# Designing a nanobody against a DUF6933 domain

The target is a DUF6933 domain-containing protein from Actinomycetes.

Target sequence: MLILRATKKLRDKVCGVPAGPDDASTTVLGDWYANLLAWRRPHVILVNARTLVPVITPLAPARSLAERLPDVIADALVALGVAQSVVDAEREHPREVRIGPTVDRSVVGSMNDFIFLAGNRRDDAGGLDALDLGELSKRLAHVPCGPLYKSHTFPDAELHAFLASLADGGEAQPET

Starting nanobody, numbered sequentially rather than by an antibody scheme: EVQLVESGGGLVQAGGSLRLSCVASGIISSILMRAWYRQPPGNERDWVATILPRSINYADSVKGRFTVSRDNAKNTLYLQMNSLEPEDTATYYCWDWWKDIWGQGTLVTVSS

Predicted structure:
């Protein structure tokens, strides 16, 4: 099970099974936060609640967003150099996606900063048609985040450190 | 197209202060996200501070002593460094997330 913590703006545009109060993500990375990008073609930003890793993907078709999330997330992890066993787990473990509200204001705050930076990167690229979403998501994963400054500062570094901690006997990896 | 130029480095006694500047040369619309890094002699480049659209973040080693500010009209980022320690000796670099570019750096030497 994957819990998608979506803002009201996004929940009003997508269909899905509501998350109950006792529902929890069973995936390695846990919950993902999400908001609507009200661009000329609407997009969605995803932010992992544990690591703050961001992923941007088209909204359309909105009906299939929940079904696409495991693949969208897995592909973003490949781009970040995550081990294939973890990528496969994140693709396969969310047998269903349930939709709940956002709860953690610090995650929402980081998501709002990413939204602003993404819009400006789109404009610098020469508009939406020239924007590489995979490259953008990877660049946003290397934005220093306030909630992470006491740990690994960057979402990509936080992701790799968290995954290393799960492997028992993992060691600190050099910054790439 | 765009270059970042750091300035304001030099030799200072422990307990002293310096103000570093990072000026963008060329065409750039605004300061949206920039960071200060430092590279101590013979070591890796370390993160110091970042300015984001809605927040400013500091490494624990400089928090309370260093302050980042910006002047959007001059396209300039500042690093005010107070209560300097010999461990702050490094080449200080400005980084722009937008263009993914680095300045040449400015050397800060803190003597005991």
């Amino acid at each position: 099970m994957l819990i998608l913590r979506a803002t009201k703006k996004l929940r009003d545009k997508v269909c899905g099974v509501p998350a109950g109060p006792d529902d929890a993500s069973t995936t390695v990375l846990g919950d993902w936060y999400a908001n609507l990008l009200a661009w000329r073609r609407p997009h969605v930003i995803l932010v992992n609640a544990r690591t703050l890793v961001p992923v941007i993907t088209p909204l359309a078709p909105a009906r299939s967003l929940a079904e696409r999330l495991p693949d969208v997330i897995a592909d973003a992890l490949v781009a970040l150099g995550v081990a294939q066993s973890v990528v496969d787990a994140e693709r396969e473990h969310p047998r269903e996606v349930r939709i709940g509200p956002t709860v953690d204001r610090s995650v929402v705050g980081s998501m709002n900063d990413f939204i602003f930076l993404a819009g400006n990167r789109r404009d610098d690229a020469g508009g939406l048609d020239a924007l590489d979403l995979g490259e953008l998501s990877k660049r946003l994963a290397h934005v220093p985040c306030g909630p992470l400054y006491k740990s690994h500062t960057f979402p990509d570094a936080e992701l790799h450190a968290f995954l290393a901690s799960l492997a028992d006997g993992g060691e600190a990896q050099p910054e790439t | 197209e765009v270059q970042l130029v750091e300035s304001g480095g030099g030799l200072v006694q422990a307990g002293g202060s310096l103000r570093l500047s990072c000026v963008a040369s060329g065409i750039i619309s605004s300061i949206l996200m920039r960071a200060w890094y430092r590279q101590p002699p013979g070591n890796e480049r370390d993160w110091v501070a970042t300015i984001l659209p809605r927040s400013i973040n500091y490494a624990d080693s400089v928090k309370g002593r260093f302050t980042v500010s910006r002047d959007n009209a001059k396209n300039t980022l500042y690093l005010q460094m107070n209560s300097l320690e010999p461990e702050d000796t490094a080449t200080y670099y400005c980084w722009d997330w937008w263009k993914d570019i680095w300045g040449q750096g400015t050397l800060v030497t803190v003597s005991s």

All structures and binding effects here are computed estimates that await experimental testing.

## The CDR2 loop and the CDR3 tip

Trial 1 puts tyrosine in place of the binder's Pro53, which rests on the target's Phe116 and Leu117, and histidine in place of Asn57, which grazes Pro144 and Gly146. The variant is predicted to bind about as well as the baseline, the best design so far, which stays unchanged. Tyr53 keeps only Phe116, but the binder's Leu52 gains Asp113 and Leu117, perhaps compensating.

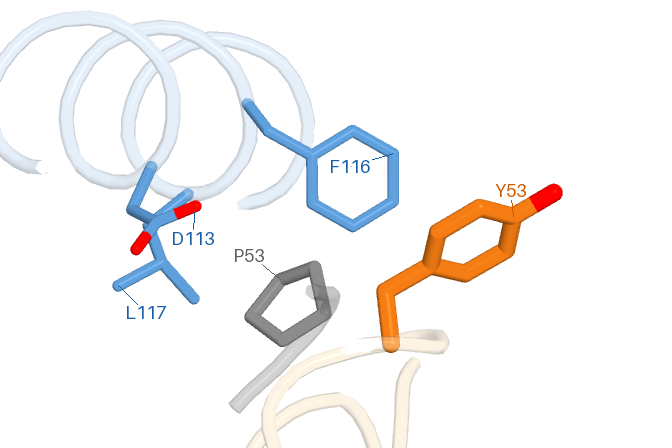
Tyrosine in place of Pro53 near Asp113, Phe116 and Leu117, with the old side chain gray, the new one orange and target residues blue. Here and below, any dashes link polar atoms that lie close in one sampled model; the text follows the consensus of the predictions, so the two can differ.

Trial 2 puts glutamate in place of the same Pro53 and leucine in place of Lys99, which forms a salt bridge with the target's Asp124. The predicted verdict is weaker binding. No reliable pose emerges, though a carboxylate plausibly suits neither the target's hydrophobic patch nor its acidic Asp113.

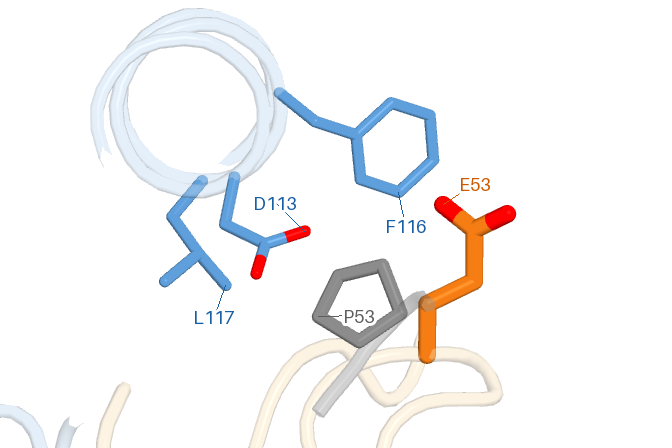
Glutamate in place of Pro53, overlaid on the earlier design's pose, near the target's Asp113, Phe116 and Leu117.

Trial 3 puts arginine in place of Leu32, which has no stable contact, and glycine in place of Asp100, which lies against the target's Arg139. With these mutations, the binder is expected to grip more loosely. Its placement is uncertain, but losing an acid beside an arginine could be costly.

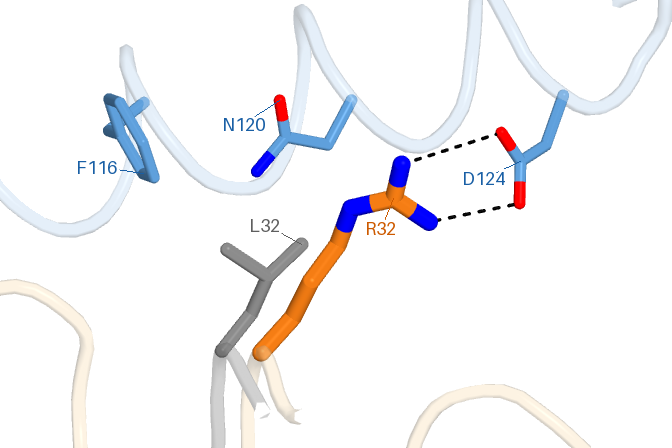
Arginine in place of Leu32, with the target's Phe116, Asn120 and Asp124.

Trial 4 puts phenylalanine in place of both Leu32 and Asp100. This variant is also a poorer predicted binder than the baseline. Again there is no dependable pose to explain the loss.

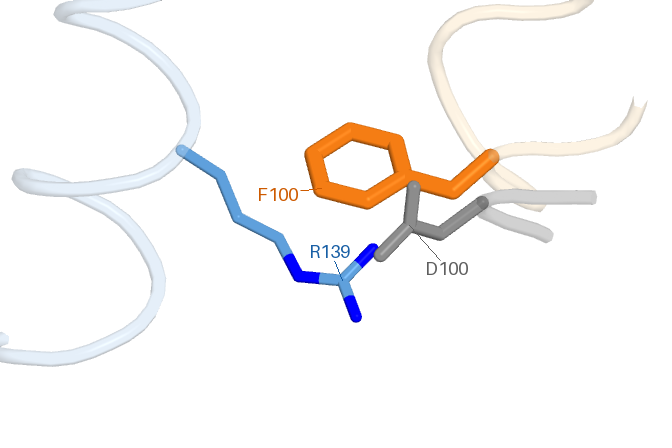
Phenylalanine in place of Asp100, with the target's Arg139.

Trial 5 puts aspartate in place of Ser55, which lacks a steady contact, and tyrosine in place of Asp100, the neighbor of the target's Arg139. Predicted binding worsens, and the pose is unresolved. Every pair that removes Asp100 has been rejected, suggesting that its charge matters, although no trial isolates it.

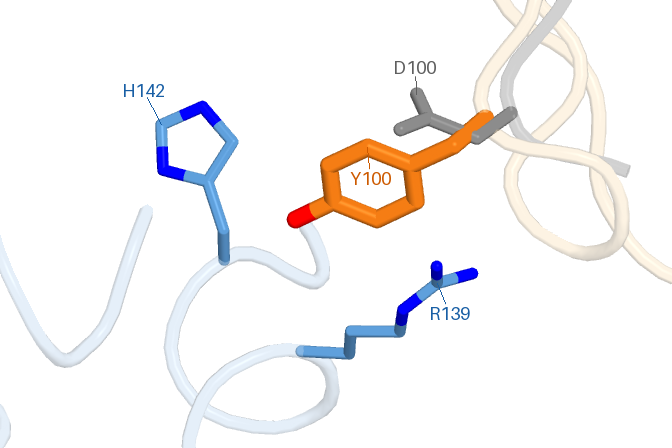
Tyrosine in place of Asp100, with the target's Arg139 and His142.

## Around the target's Leu117, Val143 and Pro144

Trial 6 puts alanine in place of Met33, which touches the target's Leu117 and Val143, and proline in place of Lys99, the partner of Asp124. The binder is now expected to grip far more tightly, and it becomes the baseline. Ala33 retains Leu117, while Pro99 gives up the salt bridge and only brushes Arg139. The binder's Leu52 gains Asp113 and Val143, and Tyr37 reaches Phe154, although Trp97 and Trp98 lose some hydrogen bonding. A smaller residue may allow closer seating, or proline may stiffen CDR3.

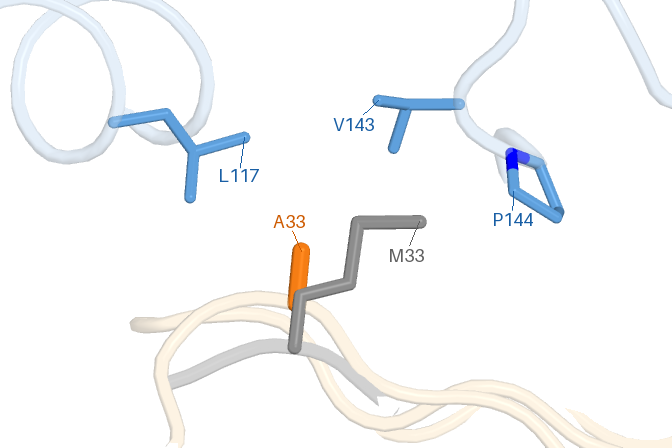
Alanine in place of Met33, with the target's Leu117, Val143 and Pro144.

Trial 7 returns methionine in place of Ala33, which touches the target's Leu117, and puts tryptophan in place of Tyr58, which skims Tyr149. The variant is a weaker predicted binder than the baseline. Met33 adds Val143 and Pro144, but the binder's Leu52 loses Val143, and Pro53 and Arg54 lose contacts with Asp113. Trp58 still only skims Tyr149, so crowding of CDR2 by methionine seems the likelier cause.

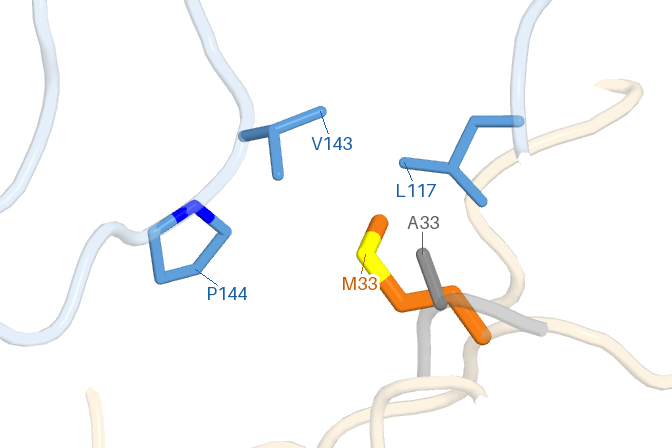
Methionine in place of Ala33, with the target's Leu117, Val143 and Pro144.

Trial 8 puts valine in place of Asn57, which contacts the target's Gly146, and isoleucine in place of Trp95, which covers Val143 and Pro144. Predicted binding holds steady, and the baseline stands. Val57 spreads across Pro144, Cys145 and Gly146, possibly offsetting Ile95's lack of a lasting contact.

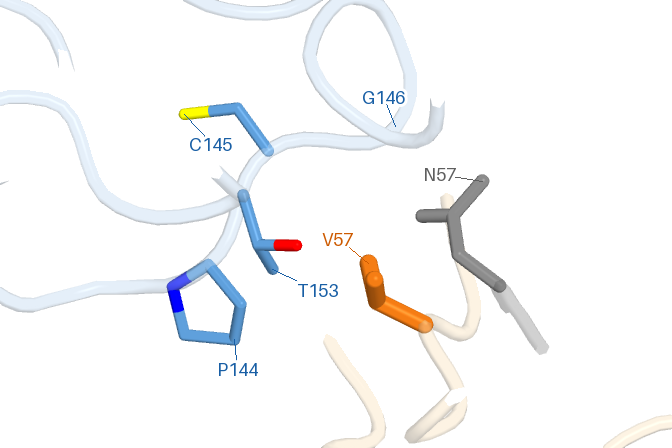
Valine in place of Asn57, with the target's Pro144, Cys145, Gly146 and Thr153.

Trial 9 puts glycine in place of Ala33, beside the target's Leu117, and tryptophan in place of Ser55, which now hydrogen-bonds to Asp113. The expected grip is about the same, so neither mutation is kept. Both new residues make only faint contact, but the binder's Arg54 gains packing against Gly109 and Asp113, and Pro99 forms a backbone hydrogen bond with Arg139. Gains and losses may cancel.

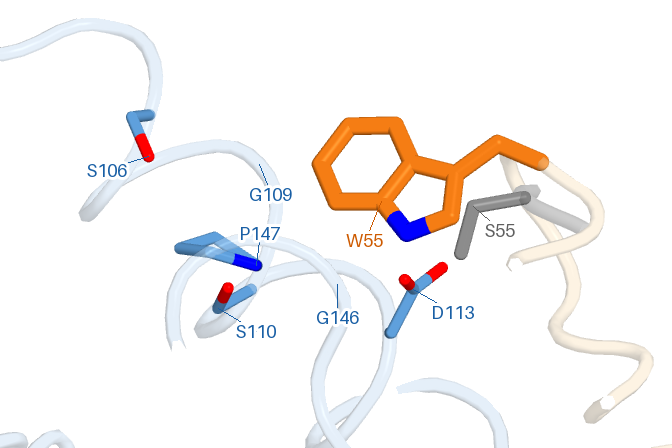
Tryptophan in place of Ser55, with target residues including Asp113, Gly146 and Pro147.

Trial 10 puts valine in place of Leu52, which spans the target's Asp113 and Val143, and threonine in place of Asn57, next to Gly146. The variant is predicted to be a far worse binder. Thr57 keeps Gly146, but Val52 no longer reaches Val143. Since position 57 has tolerated other mutations, the shortened side chain at 52 is the stronger suspect.

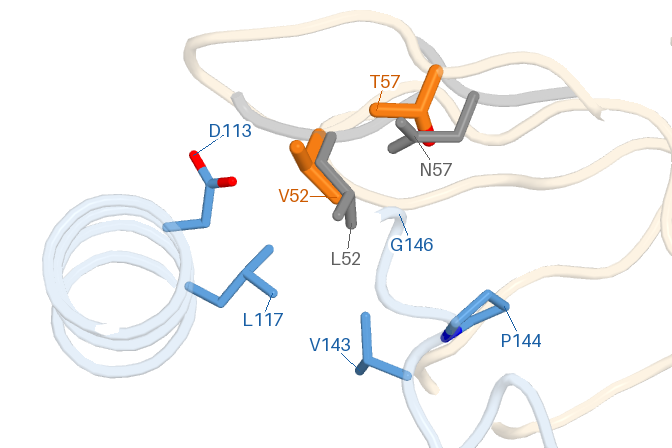
Valine in place of Leu52 and threonine in place of Asn57, with the target's Asp113, Leu117, Val143, Pro144 and Gly146.

## Along the target's Asp113 helix

Trial 11 puts tyrosine in place of Arg54, which lies on the target's Asn112 and Phe116 and makes a backbone hydrogen bond with Asp113. It also puts methionine in place of Trp98, which touches Arg121, Glu135, Leu136 and Arg139. Predicted binding improves, giving a new baseline. Tyr54 preserves the old contacts and adds packing on Asp113. Met98 keeps just the two arginines, while the binder's Trp97 regains a hydrogen bond to the Arg139 backbone. A flat ring may suit the helix surface, but either mutation could be responsible.

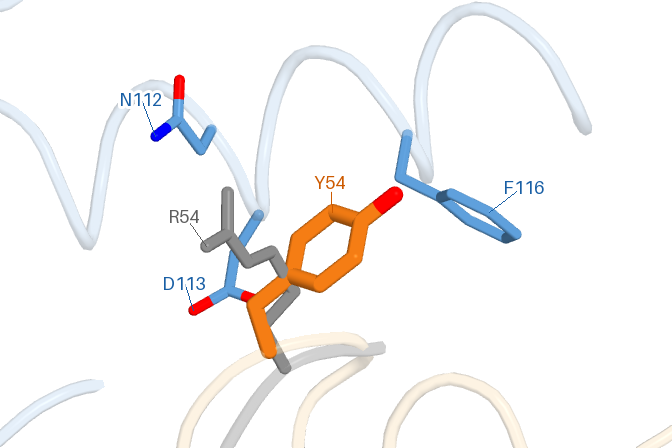
Tyrosine in place of Arg54, with the target's Asn112, Asp113 and Phe116.

Trial 12 puts phenylalanine in place of that Tyr54 and arginine in place of Tyr58, which has no steady contact. The binder should grip about as tightly, by prediction, and the baseline is retained. Phe54 reproduces the tyrosine's contacts and Arg58 makes none, suggesting that the hydroxyl at 54 is dispensable.

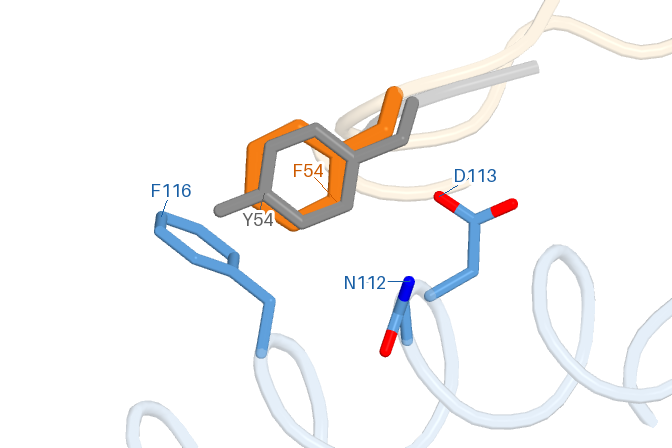
Phenylalanine in place of Tyr54, with the target's Asn112, Asp113 and Phe116.

Trial 13 puts asparagine in place of Pro53, which sits on the target's Asp113, Phe116 and Leu117, and tyrosine in place of Ser55, which hydrogen-bonds to Asp113. The variant is a much poorer predicted binder, with no trustworthy pose. Tryptophan was tolerated at 55, so a polar side chain at 53 may be the problem.

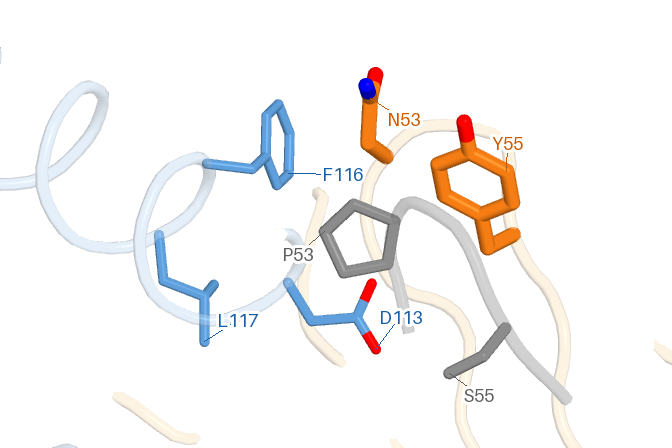
Asparagine in place of Pro53 and tyrosine in place of Ser55, with the target's Asp113, Phe116 and Leu117.

Trial 14 puts lysine in place of Ser30, which has no stable contact, and serine in place of Thr50, which touches the target's Pro144. The computed verdict is stronger binding, and both mutations enter the baseline. Lys30 makes no steady contact, and Ser50 keeps Pro144. The binder's Leu52 gains Pro144 and Trp95 gains Phe154, so removing a methyl group may let these neighbors settle closer.

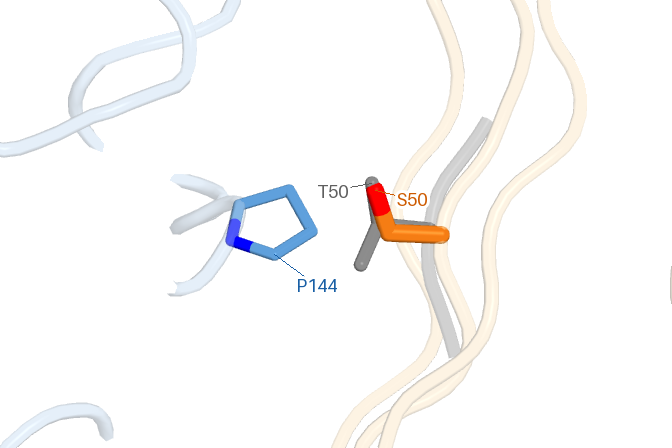
Serine in place of Thr50, with the target's Pro144.

Trial 15 puts arginine in place of both Leu32, now against the target's Asn120, and Tyr54, on Asn112, Asp113 and Phe116. The expected grip loosens, and the pair is discarded. Arg32 gains a hydrogen bond to Asn120 and a salt bridge with Asp124, but Arg54 loses Asn112, and the binder's Leu52, Pro53 and Trp95 each shed a contact. The new polar bonds apparently cannot repay the lost packing.

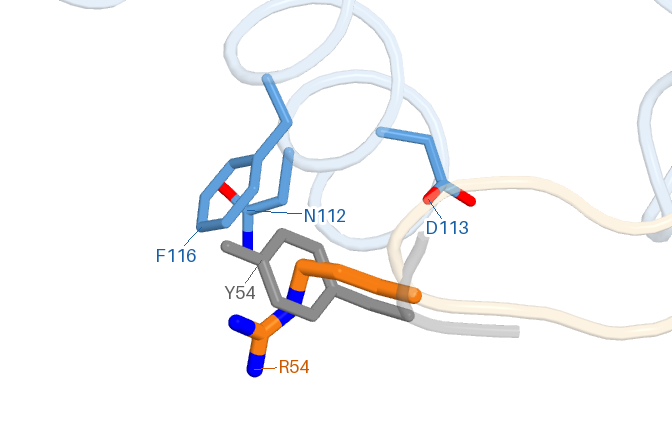
Arginine in place of Tyr54, with the target's Asn112, Asp113 and Phe116.

## The CDR3 tryptophans

Trial 16 puts histidine in place of Trp95, which covers the target's His142, Pro144 and Phe154, and leucine in place of Trp97, which contacts Leu117, Arg121, Arg139, Leu140 and Val143 and hydrogen-bonds to Arg139. The variant is predicted to bind far worse than the baseline. His95 has no steady contact, and Leu97 only brushes the surface. Because isoleucine was tolerated at 95 alongside Val57, losing the broad ring of Trp97 probably matters more.

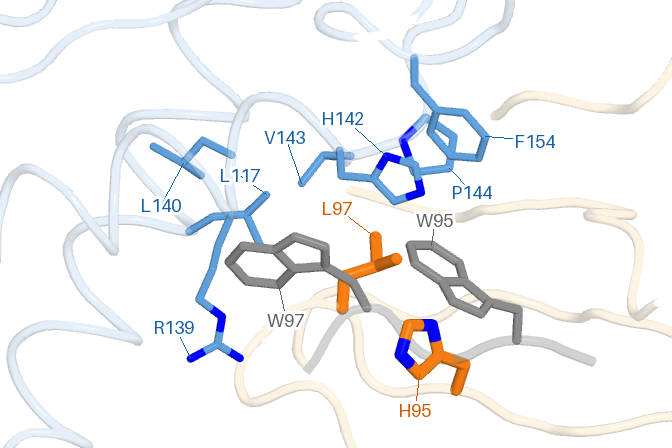
Histidine in place of Trp95 and leucine in place of Trp97, with target residues including Leu117, Arg139, Val143, Pro144 and Phe154.

## What the target favors

The best design comes from trial 14 and carries Lys30, Ala33, Ser50, Tyr54, Met98 and Pro99. It has a confidently modelled interface and is predicted to bind far better than the starting nanobody.

Its sequence: EVQLVESGGGLVQAGGSLRLSCVASGIISKILARAWYRQPPGNERDWVASILPYSINYADSVKGRFTVSRDNAKNTLYLQMNSLEPEDTATYYCWDWMPDIWGQGTLVTVSS

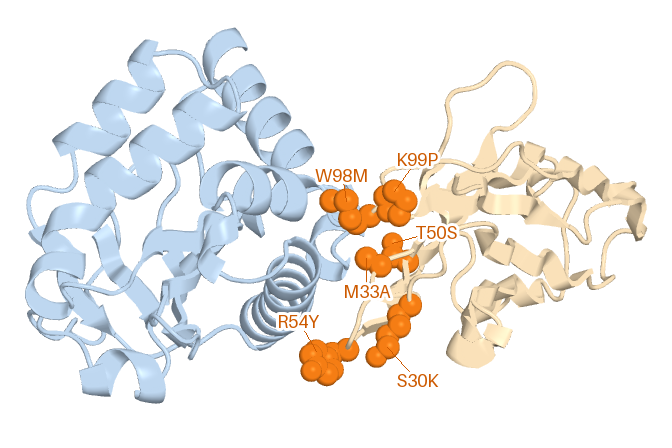
The final complex, with the target pale blue, the binder pale orange and side chains that differ from the start as orange spheres.

The predictions favor a binder that covers the target's hydrophobic patch around Leu117, Val143 and Pro144. Binder Trp97 appears to anchor it, supported by Trp95 and a leucine at 52 long enough to reach Val143. Small residues at 33 and 50 seem to leave room for this packing. Along the target's Asn112 to Leu117 stretch, the models favor proline at 53 and an aromatic ring at 54. Binder Asp100, which ends up in a salt bridge with the target's Arg139, looks worth keeping.

The predictions argue against bulk at 33, glutamate or asparagine at 53, a smaller side chain at 52 or 97, and trading close packing for a salt bridge to the target's Asp124. Because all mutations came in pairs, these preferences remain inferences.